# Varying a minibinder against a carboxymuconolactone decarboxylase-like protein

The target was a carboxymuconolactone decarboxylase-like domain-containing protein from Pseudomonadota.

Target sequence: MTQRLNYFQVSAELSKHYLDFSAALKKKAVIREFNDLVTIRASQLNGCGFCLDMHIKQAKIGGERELRLHHIAIWRESTLFSPRERAALEWTEALTALHPHGVSDAVYEQVRGQLSEEEISDLTFLVVGINGWNRLNVAFRTEPGSADAAFGLDKAGLR

Starting binder sequence: GLEEAAKEFKRLFDRAKKDPDYLQEPIDFVLSKDSEFITFALKKFPDNPNIVNFLSFFAFYLL

Modelled complex:
């Protein structure tokens, strides 16, 4: 009802390329380690209801502890995240709420203290990827929960 | 051809609807195709909201 257009139908070729990029991301170990934290935090910051709704449900189905999901938005005050997870969250925020002067050396060095060069590079592509999907679904107003039946997300037990 | 591909997709999707443990099969099938398949399938199943939503948004499910 509120969706403006279906970009997979209108821009099928570009959408397929972006889909293939997303599939390639999933093959990386660092992405499987941090996917839930990164996708949820970026979606909160960008106000993408569809993306947030889906990723929360996927994380719960995947066995994520519910209290950790609630703490993502306030991770700096939380004791529930490892140093590596905190680095991934810091990096996600720095790249999502990107300052006009970029990312400071101090932030980069803090994250590099926890993540290898390969890990931070691959993680950066994940952050770029979810930010792109956030923008597409915010721009075209994809309704939260609209894909639940298609992907069995009712299994999360969240309504 | 595209007709045969759409029939196979529908078969895989219907199985996955009954048992979400099989969701990877229709996902892998669509990933193996190009955008012409997605356009064709959306036109072939316009009144099936589960297929339309699957083809339109499974990228987020992958992430």
């Amino acid at each position: 009802m509120t969706q403006r257009l279906n970009y997979f139908q209108v821009s099928a070729e570009l959408s397929k390329h972006y889909l293939d990029f997303s599939a390639a991301l999933k093959k990386k170990a660092v992405i499987r380690e941090f996917n839930d934290l990164v996708t949820i935090r970026a979606s909160q910051l960008n106000g993408c209801g569809f993306c947030l709704d889906m990723h929360i449900k996927q994380a719960k189905i995947g066995g994520e502890r519910e209290l950790r999901l609630h703490h993502i938005a306030i991770w700096r005050e939380s004791t529930l995240f490892s140093p590596r997870e905190r680095a991934a969250l810091e990096w996600t925020e720095a790249l999502t709420a990107l300052h006009p002067h970029g990312v400071s050396d101090a932030v980069y060095e803090q994250v590099r203290g926890q993540l290898s060069e390969e890990e931070i590079s691959d993680l950066t592509f994940l952050v770029v990827g979810i930010n792109g999907w956030n923008r597409l679904n915010v721009a075209f107003r994809t309704e939260p929960g609209s894909a639940d039946a298609a992907f069995g997300l009712d299994k999360a037990g969240l309504r | 051809g595209l007709e045969e591909a759409a029939k196979e997709f529908k078969r895989l999707f219907d199985r996955a609807k009954k048992d979400p443990d099989y969701l990877q099969e229709p996902i892998d099938f669509v990933l193996s195709k190009d955008s012409e398949f997605i356009t064709f399938a959306l036109k072939k199943f316009p009144d099936n909201p589960n297929i339309v939503n699957f083809l339109s948004f499974f990228a987020f499910y992958l992430l």

All structures and binding effects described here were predicted by computer, and none was measured.

## Trial 1: K17F and L62K

Together, K17F and L62K were predicted to be severely damaging. The binder's Lys17, in its first helix, had hydrogen-bonded to the backbone of target Ala149, while Leu62, in its fourth, lay against target Ala23. The new lysine may have been repelled by the target's nearby Lys26, but the variant could not be placed reliably, and either change could have been responsible.

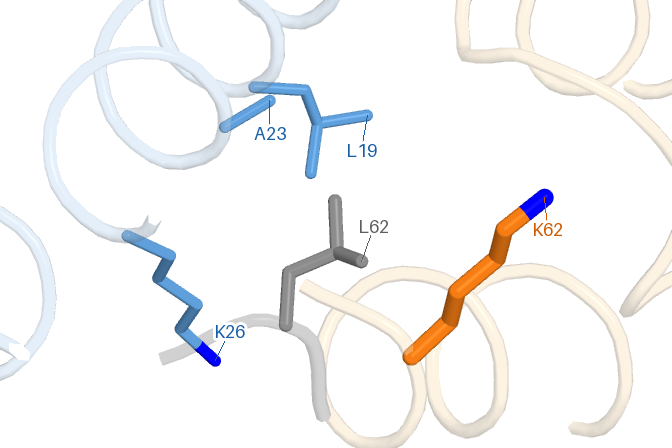
L62K near target Leu19, Ala23 and Lys26, with the old side chain in gray, the new one in orange and target residues in blue. Dashes in these pictures mark polar contacts in a single prediction; the text goes by what most predictions agree on, which may be fewer bonds.

## Trial 2: F57W

F57W was also predicted to be highly damaging. From the binder's fourth helix, Phe57 had nestled among target Phe50, Thr142 and Ala147. Tryptophan's double ring may have been too large for that space, and no convincing complex emerged.

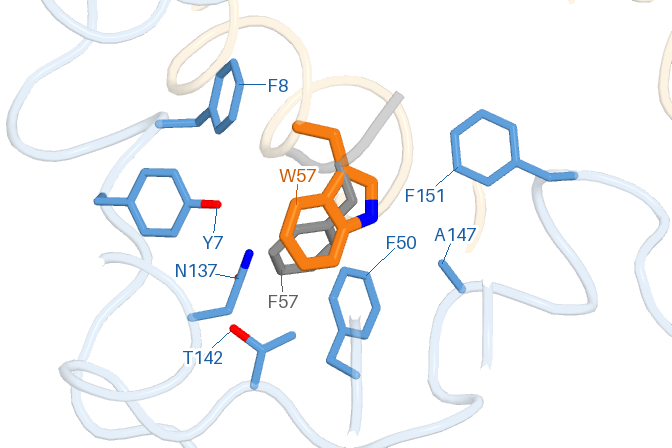
F57W overlaid on the earlier pose, near target Phe50, Thr142 and Ala147.

## Trial 3: F60R

The prediction for F60R was severely damaging. Binder Phe60, also in the fourth helix, had occupied a largely nonpolar pocket formed by target Phe50, Cys51, Met54, Trp133 and Asn137. Burying a charge there would probably be costly, which could explain why the variant's placement was uncertain.

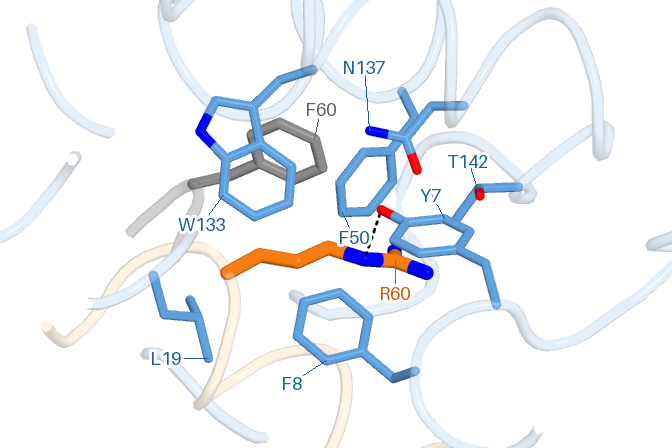
F60R with target Phe50, Trp133 and Asn137.

## Trial 4: F57G

F57G was predicted to be tolerated, with no clear gain or loss. Without the ring, the binder residue only grazed target Phe50, Met54 and Phe151. A new backbone hydrogen bond from binder Leu63 to target His55 may have offset the lost packing. The starting sequence remained the working design.

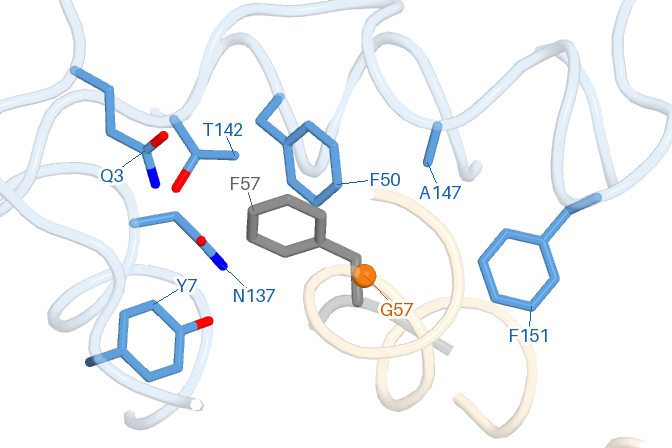
F57G near target Phe50, Thr142 and Phe151.

## Trial 5: F13W and F60L

Combining F13W with F60L was predicted to be damaging. Phe13, in the binder's first helix, had only brushed target Ala150, whereas binder Phe60 sat in the nonpolar pocket. Both replacements were hydrophobic, and without a dependable model of the complex, the cause stayed unclear.

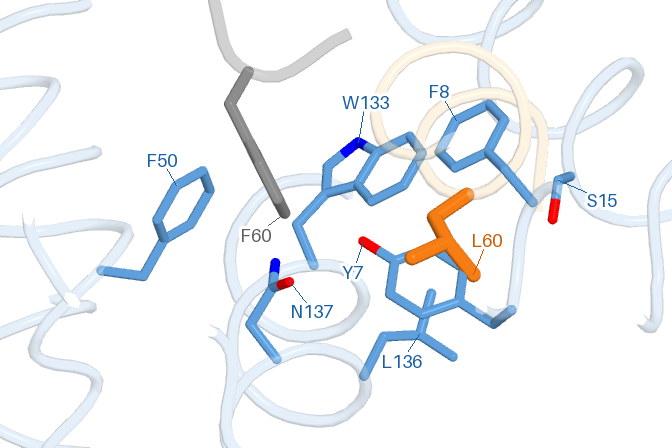
F60L superimposed on the earlier pose, beside target Phe50, Trp133 and Asn137.

## Trial 6: F58M and Y61N

F58M with Y61N came out as damaging in the prediction. Both original rings on the binder's fourth helix had leaned on target Phe151, with Phe58 also reaching target Leu19 and Tyr61 reaching target Gln58. Removing both may have left too little packing there, although the new arrangement was too uncertain to tell.

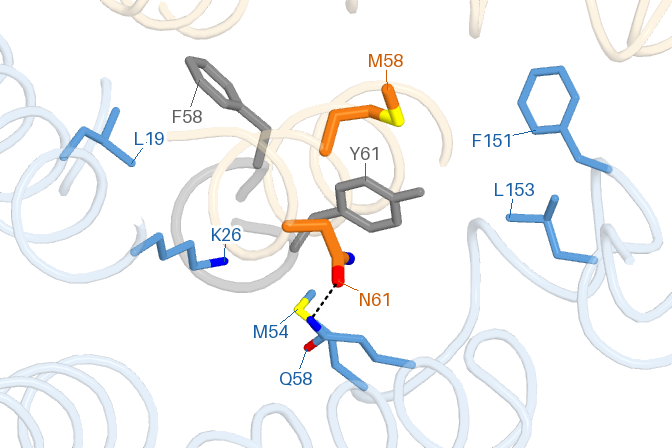
Y61N and F58M with target Leu19, Gln58 and Phe151.

## Trial 7: F60V

F60V was predicted to be strongly advantageous. The binder's smaller valine gave up target Asn137 but kept Phe50, Cys51, Met54 and Trp133, and its backbone gained a hydrogen bond to target His55. This compact, branched side chain may have let the helix settle more comfortably. Elsewhere, target Phe8 traded binder Ser56 for Ile38 as a partner. F60V entered the working design.

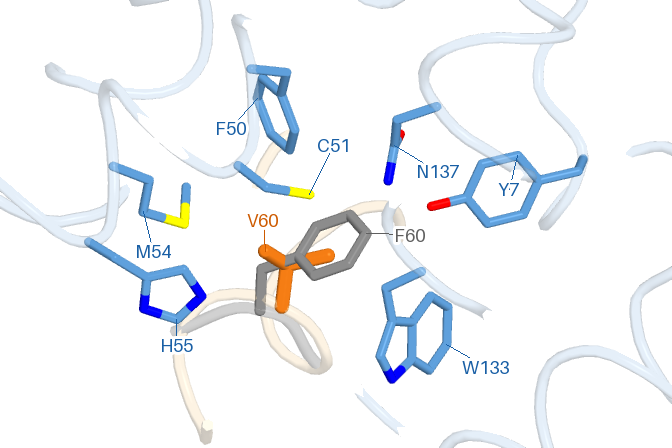
F60V among target Phe50, Cys51, Met54, His55 and Trp133.

## Trial 8: L63D

Against the new working design, L63D was predicted to be very damaging. The binder's last residue, Leu63, had tucked against target Ser22, Leu25, Leu126 and Ile130. A short, charged aspartate probably suited this mostly oily patch poorly, and the variant had no trustworthy pose.

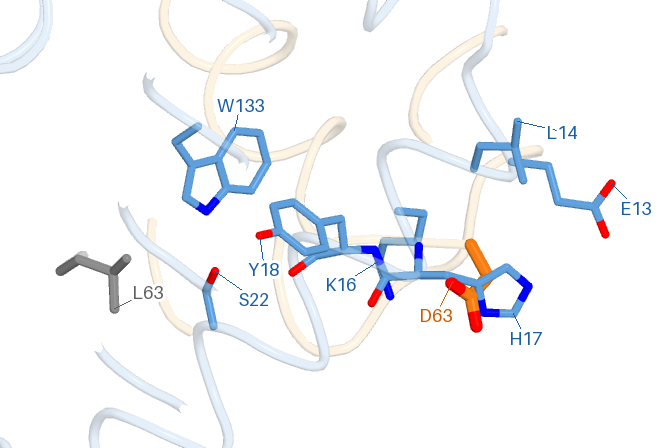
L63D laid onto the earlier pose, with target Lys16, Tyr18, Ser22 and Trp133.

## Trial 9: S35E and L63I

The pair S35E and L63I had a severely damaging computed effect. Ser35, in the binder's third helix, had fitted against target Ala12 and Lys16. Glutamate may have crowded that spot, or isoleucine's branching may have spoiled the fit of the binder's tail. No reliable structure was available to distinguish the two.

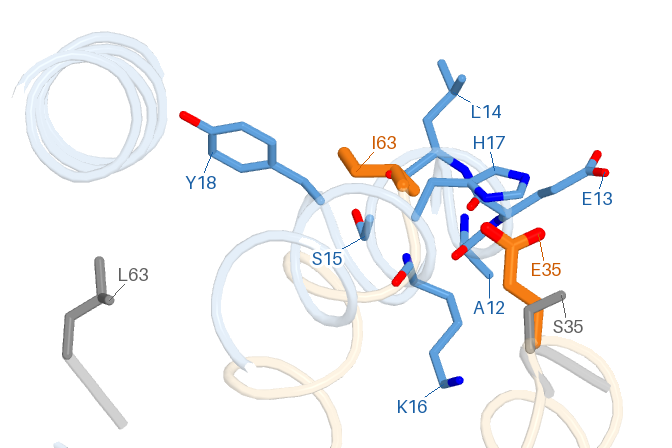
L63I and S35E overlaid on the earlier pose, with target Ala12, Glu13 and Lys16.

## Trial 10: V52S

V52S was predicted to be damaging. Val52, in the binder's fourth helix, had made glancing contact with target Asn6 and Gln9, and serine still skimmed Asn6. So small a difference in contacts did not explain the loss.

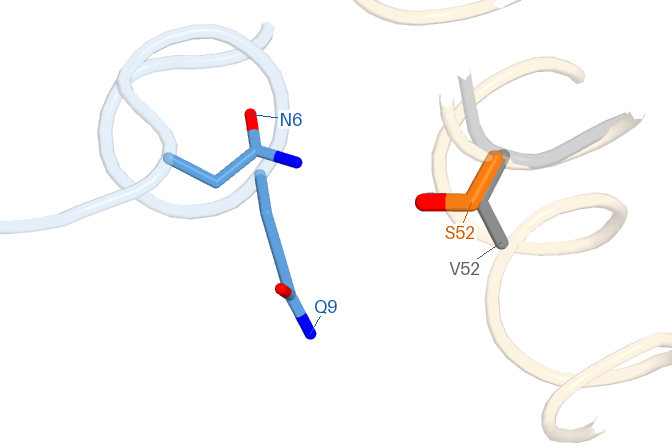
V52S beside target Asn6 and Gln9.

## Trial 11: F57M and L62V

Making F57M and L62V together was predicted to be highly damaging. Binder Met57 kept target Phe50 and Thr142 but exchanged Tyr7 for Ser146 and Ala147. Binder Val62 met target Leu19, Ser22 and Ala23, losing both the packing and the backbone hydrogen bond with Lys26. The bond from binder Lys17 to target Ala149 also vanished, suggesting a wider shift.

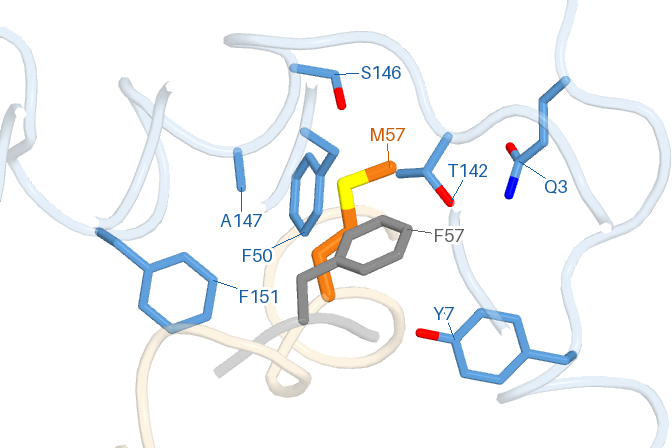
F57M among target Tyr7, Phe50, Thr142, Ser146 and Ala147.

## Trial 12: L62A

On its own, L62A was predicted to be severely damaging. The binder's alanine touched target Trp133 instead of Ala23 and Lys26, and the backbone hydrogen bond to Lys26 passed to binder Tyr61. Binder Lys17 again lost its hydrogen bond. Leucine's reach seemed to help hold the end of the helix in place.

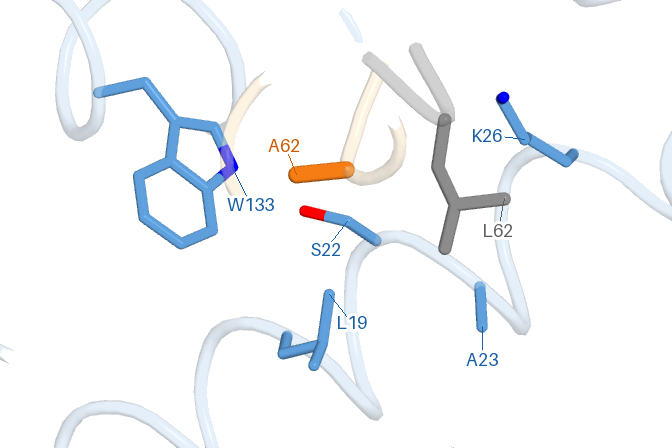
L62A with target Ala23, Lys26 and Trp133.

## Trial 13: F57A

The computed effect of F57A was damaging. In the working design, binder Phe57 contacted target Tyr7, Phe50 and Thr142, of which alanine kept only Phe50. Glycine had been tolerated here while the binder still carried Phe60, so the ring may have mattered more once that neighbor shrank.

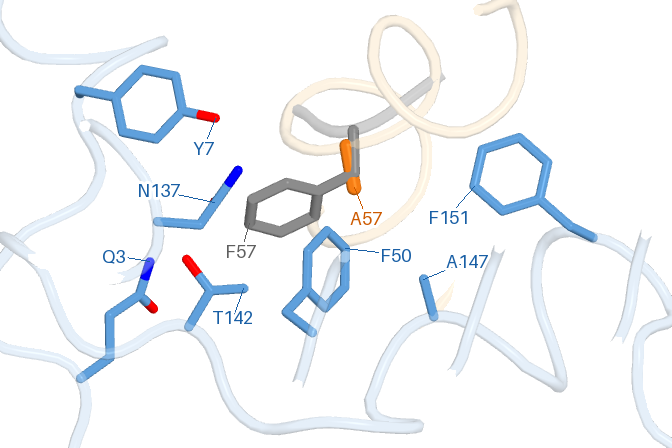
F57A near target Tyr7, Phe50 and Thr142.

## Trial 14: L42Q and F57I

L42Q plus F57I was predicted to be very damaging. Leu42, in the binder's third helix, had rested on target Gln9. The pair made that position polar while removing the binder's ring beside target Tyr7 and Phe50. Either could have hurt, and the complex could not be modelled with confidence.

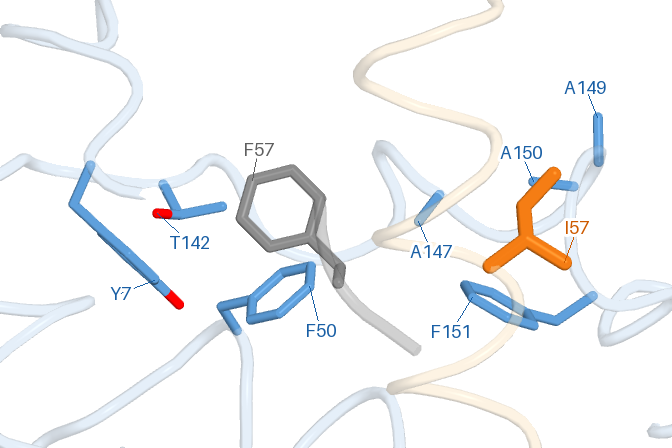
F57I superimposed on the earlier pose, near target Tyr7, Phe50 and Thr142.

## Trial 15: L23I and F57V

Prediction marked L23I with F57V as severely damaging. In the binder's second helix, Ile23 preserved the contact with target Phe151, but binder Val57 lost target Tyr7 and Thr142, keeping Phe50. Binder Lys17 lost its hydrogen bond as well. The missing ring was a plausible cause, though the two changes were not tested separately.

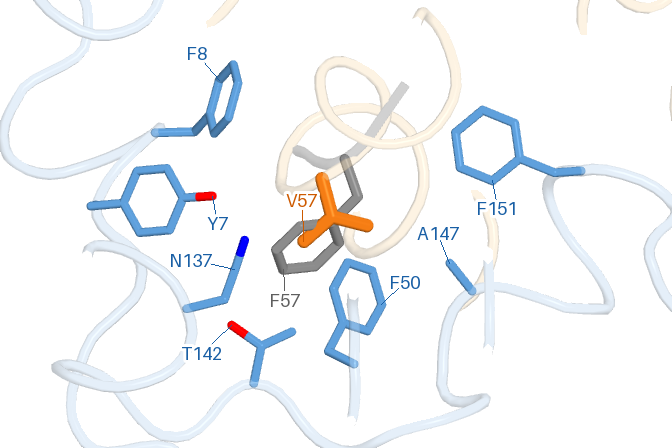
F57V with target Tyr7, Phe50 and Thr142.

## Trial 16: F58L

F58L was predicted to be advantageous. Binder Leu58 sat against target Leu19 and Phe151, just as phenylalanine had, so the contacts did not account for the gain. Perhaps leucine fitted the same hydrophobic space with less strain. F58L joined F60V in the working design.

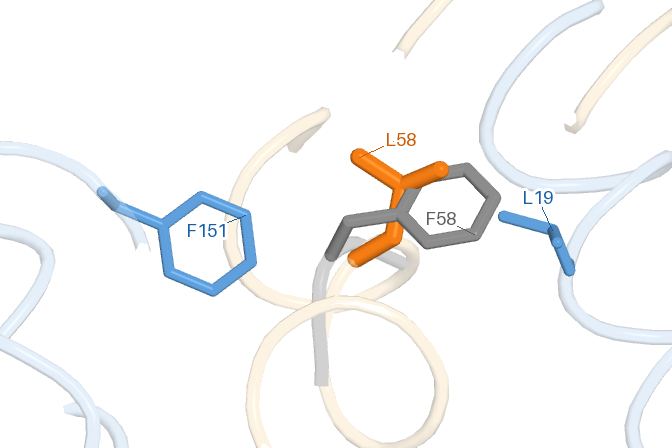
F58L beside target Leu19 and Phe151.

## Trial 17: F13P

F13P had a highly damaging predicted effect. Binder position 13 gave up only a faint contact with target Ala150, but proline cannot donate a backbone hydrogen bond and may have distorted the first helix. Consistent with a broader rearrangement, binder Leu31, Ser35 and Ile38 parted from target Leu19, Ala12 and Phe8, respectively.

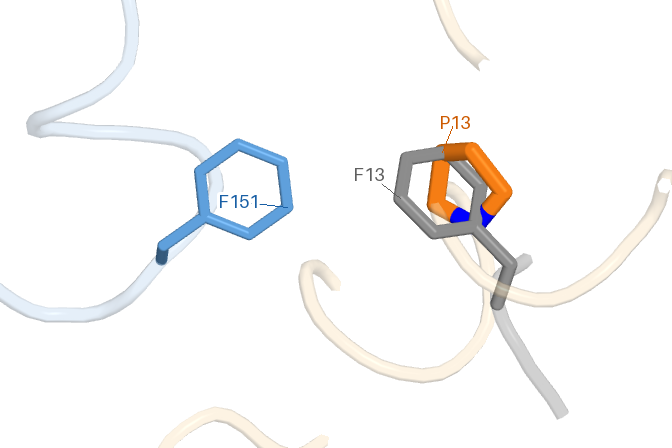
F13P near target Phe151, with the old binder laid onto the new pose.

## Trial 18: F54M and A59M

Together, F54M and A59M were predicted to be severely damaging. In the binder's fourth helix, Met54 still met target Phe151, while Met59 added target Tyr7 and Phe8 to alanine's partners, Leu19 and Trp133. However, binder Val60 lost its hydrogen bond to target His55, and binder Leu62 its packing against target Lys26. The extra bulk at position 59 may have wedged the helix outward.

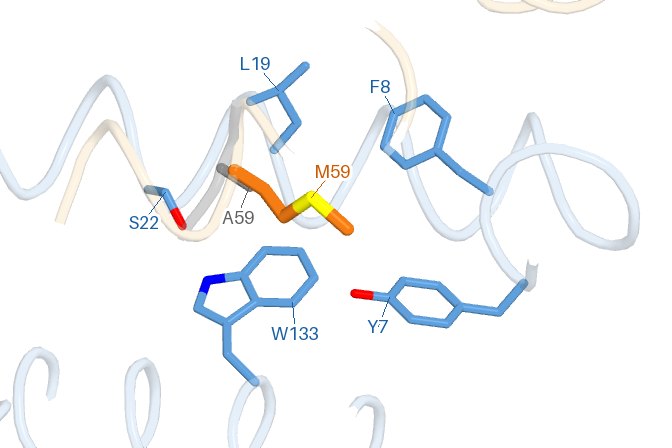
A59M among target Tyr7, Phe8, Leu19 and Trp133.

## Trial 19: K17L and L55I

K17L with L55I was predicted to be advantageous. Binder Lys17 by then only grazed target Ala149, and leucine lightly touched both Ala149 and Ala150. Binder Ile55, in the fourth helix, stayed in marginal contact with target Phe8.

The benefit may have been indirect. Binder Phe13 and Pro20 gained packing with target Ala150 and Gly152, respectively, and target Lys16 gained a hydrogen bond to the backbone of binder Leu31 while losing packing with the third helix. Neither change could be credited alone, and both were kept.

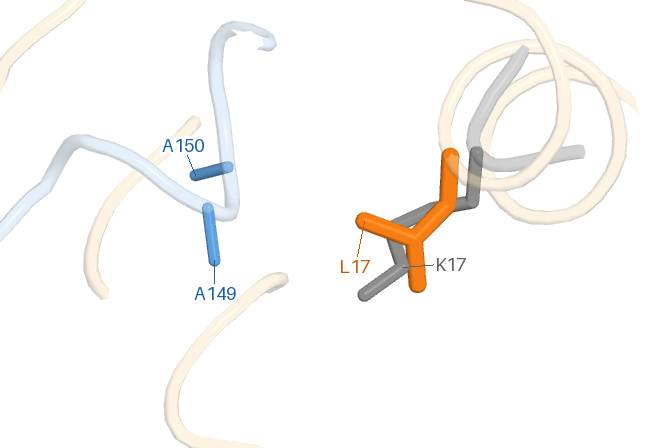
K17L beside target Ala149 and Ala150.

## The final design: K17L, L55I, F58L and F60V

The best design carried K17L, L55I, F58L and F60V, a combination predicted to be strongly advantageous over the start.

Final binder sequence: GLEEAAKEFKRLFDRALKDPDYLQEPIDFVLSKDSEFITFALKKFPDNPNIVNFISFLAVYLL

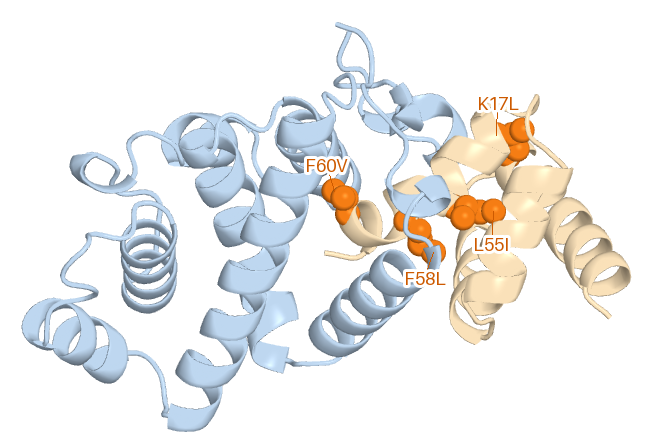
The final complex, with the target in pale blue, the binder in pale orange and side chains that differ from the start as orange spheres.

## What this target wants from a binder

The predictions favored an interface built on the binder's fourth helix and tail, with hydrophobic side chains of carefully matched size. They preferred valine at binder position 60, against target Phe50, Cys51, Met54 and Trp133, and leucine at 58, against target Leu19 and Phe151. Alongside Val60, the binder did best with an aromatic Phe57, a small Ala59 and leucines at 62 and 63. Binder Phe54 and Tyr61 covered target Phe151, although the support for them, as for Ala59, Leu17 and Ile55, came only from paired changes.

The predictions disfavored charge at binder positions 60 and 63, tryptophan at 57, a shortened side chain at 62, serine at 52 and proline at 13. Overall, they appeared to reward a well-seated helix, with backbone hydrogen bonds to target Lys26 and His55, more than added bulk.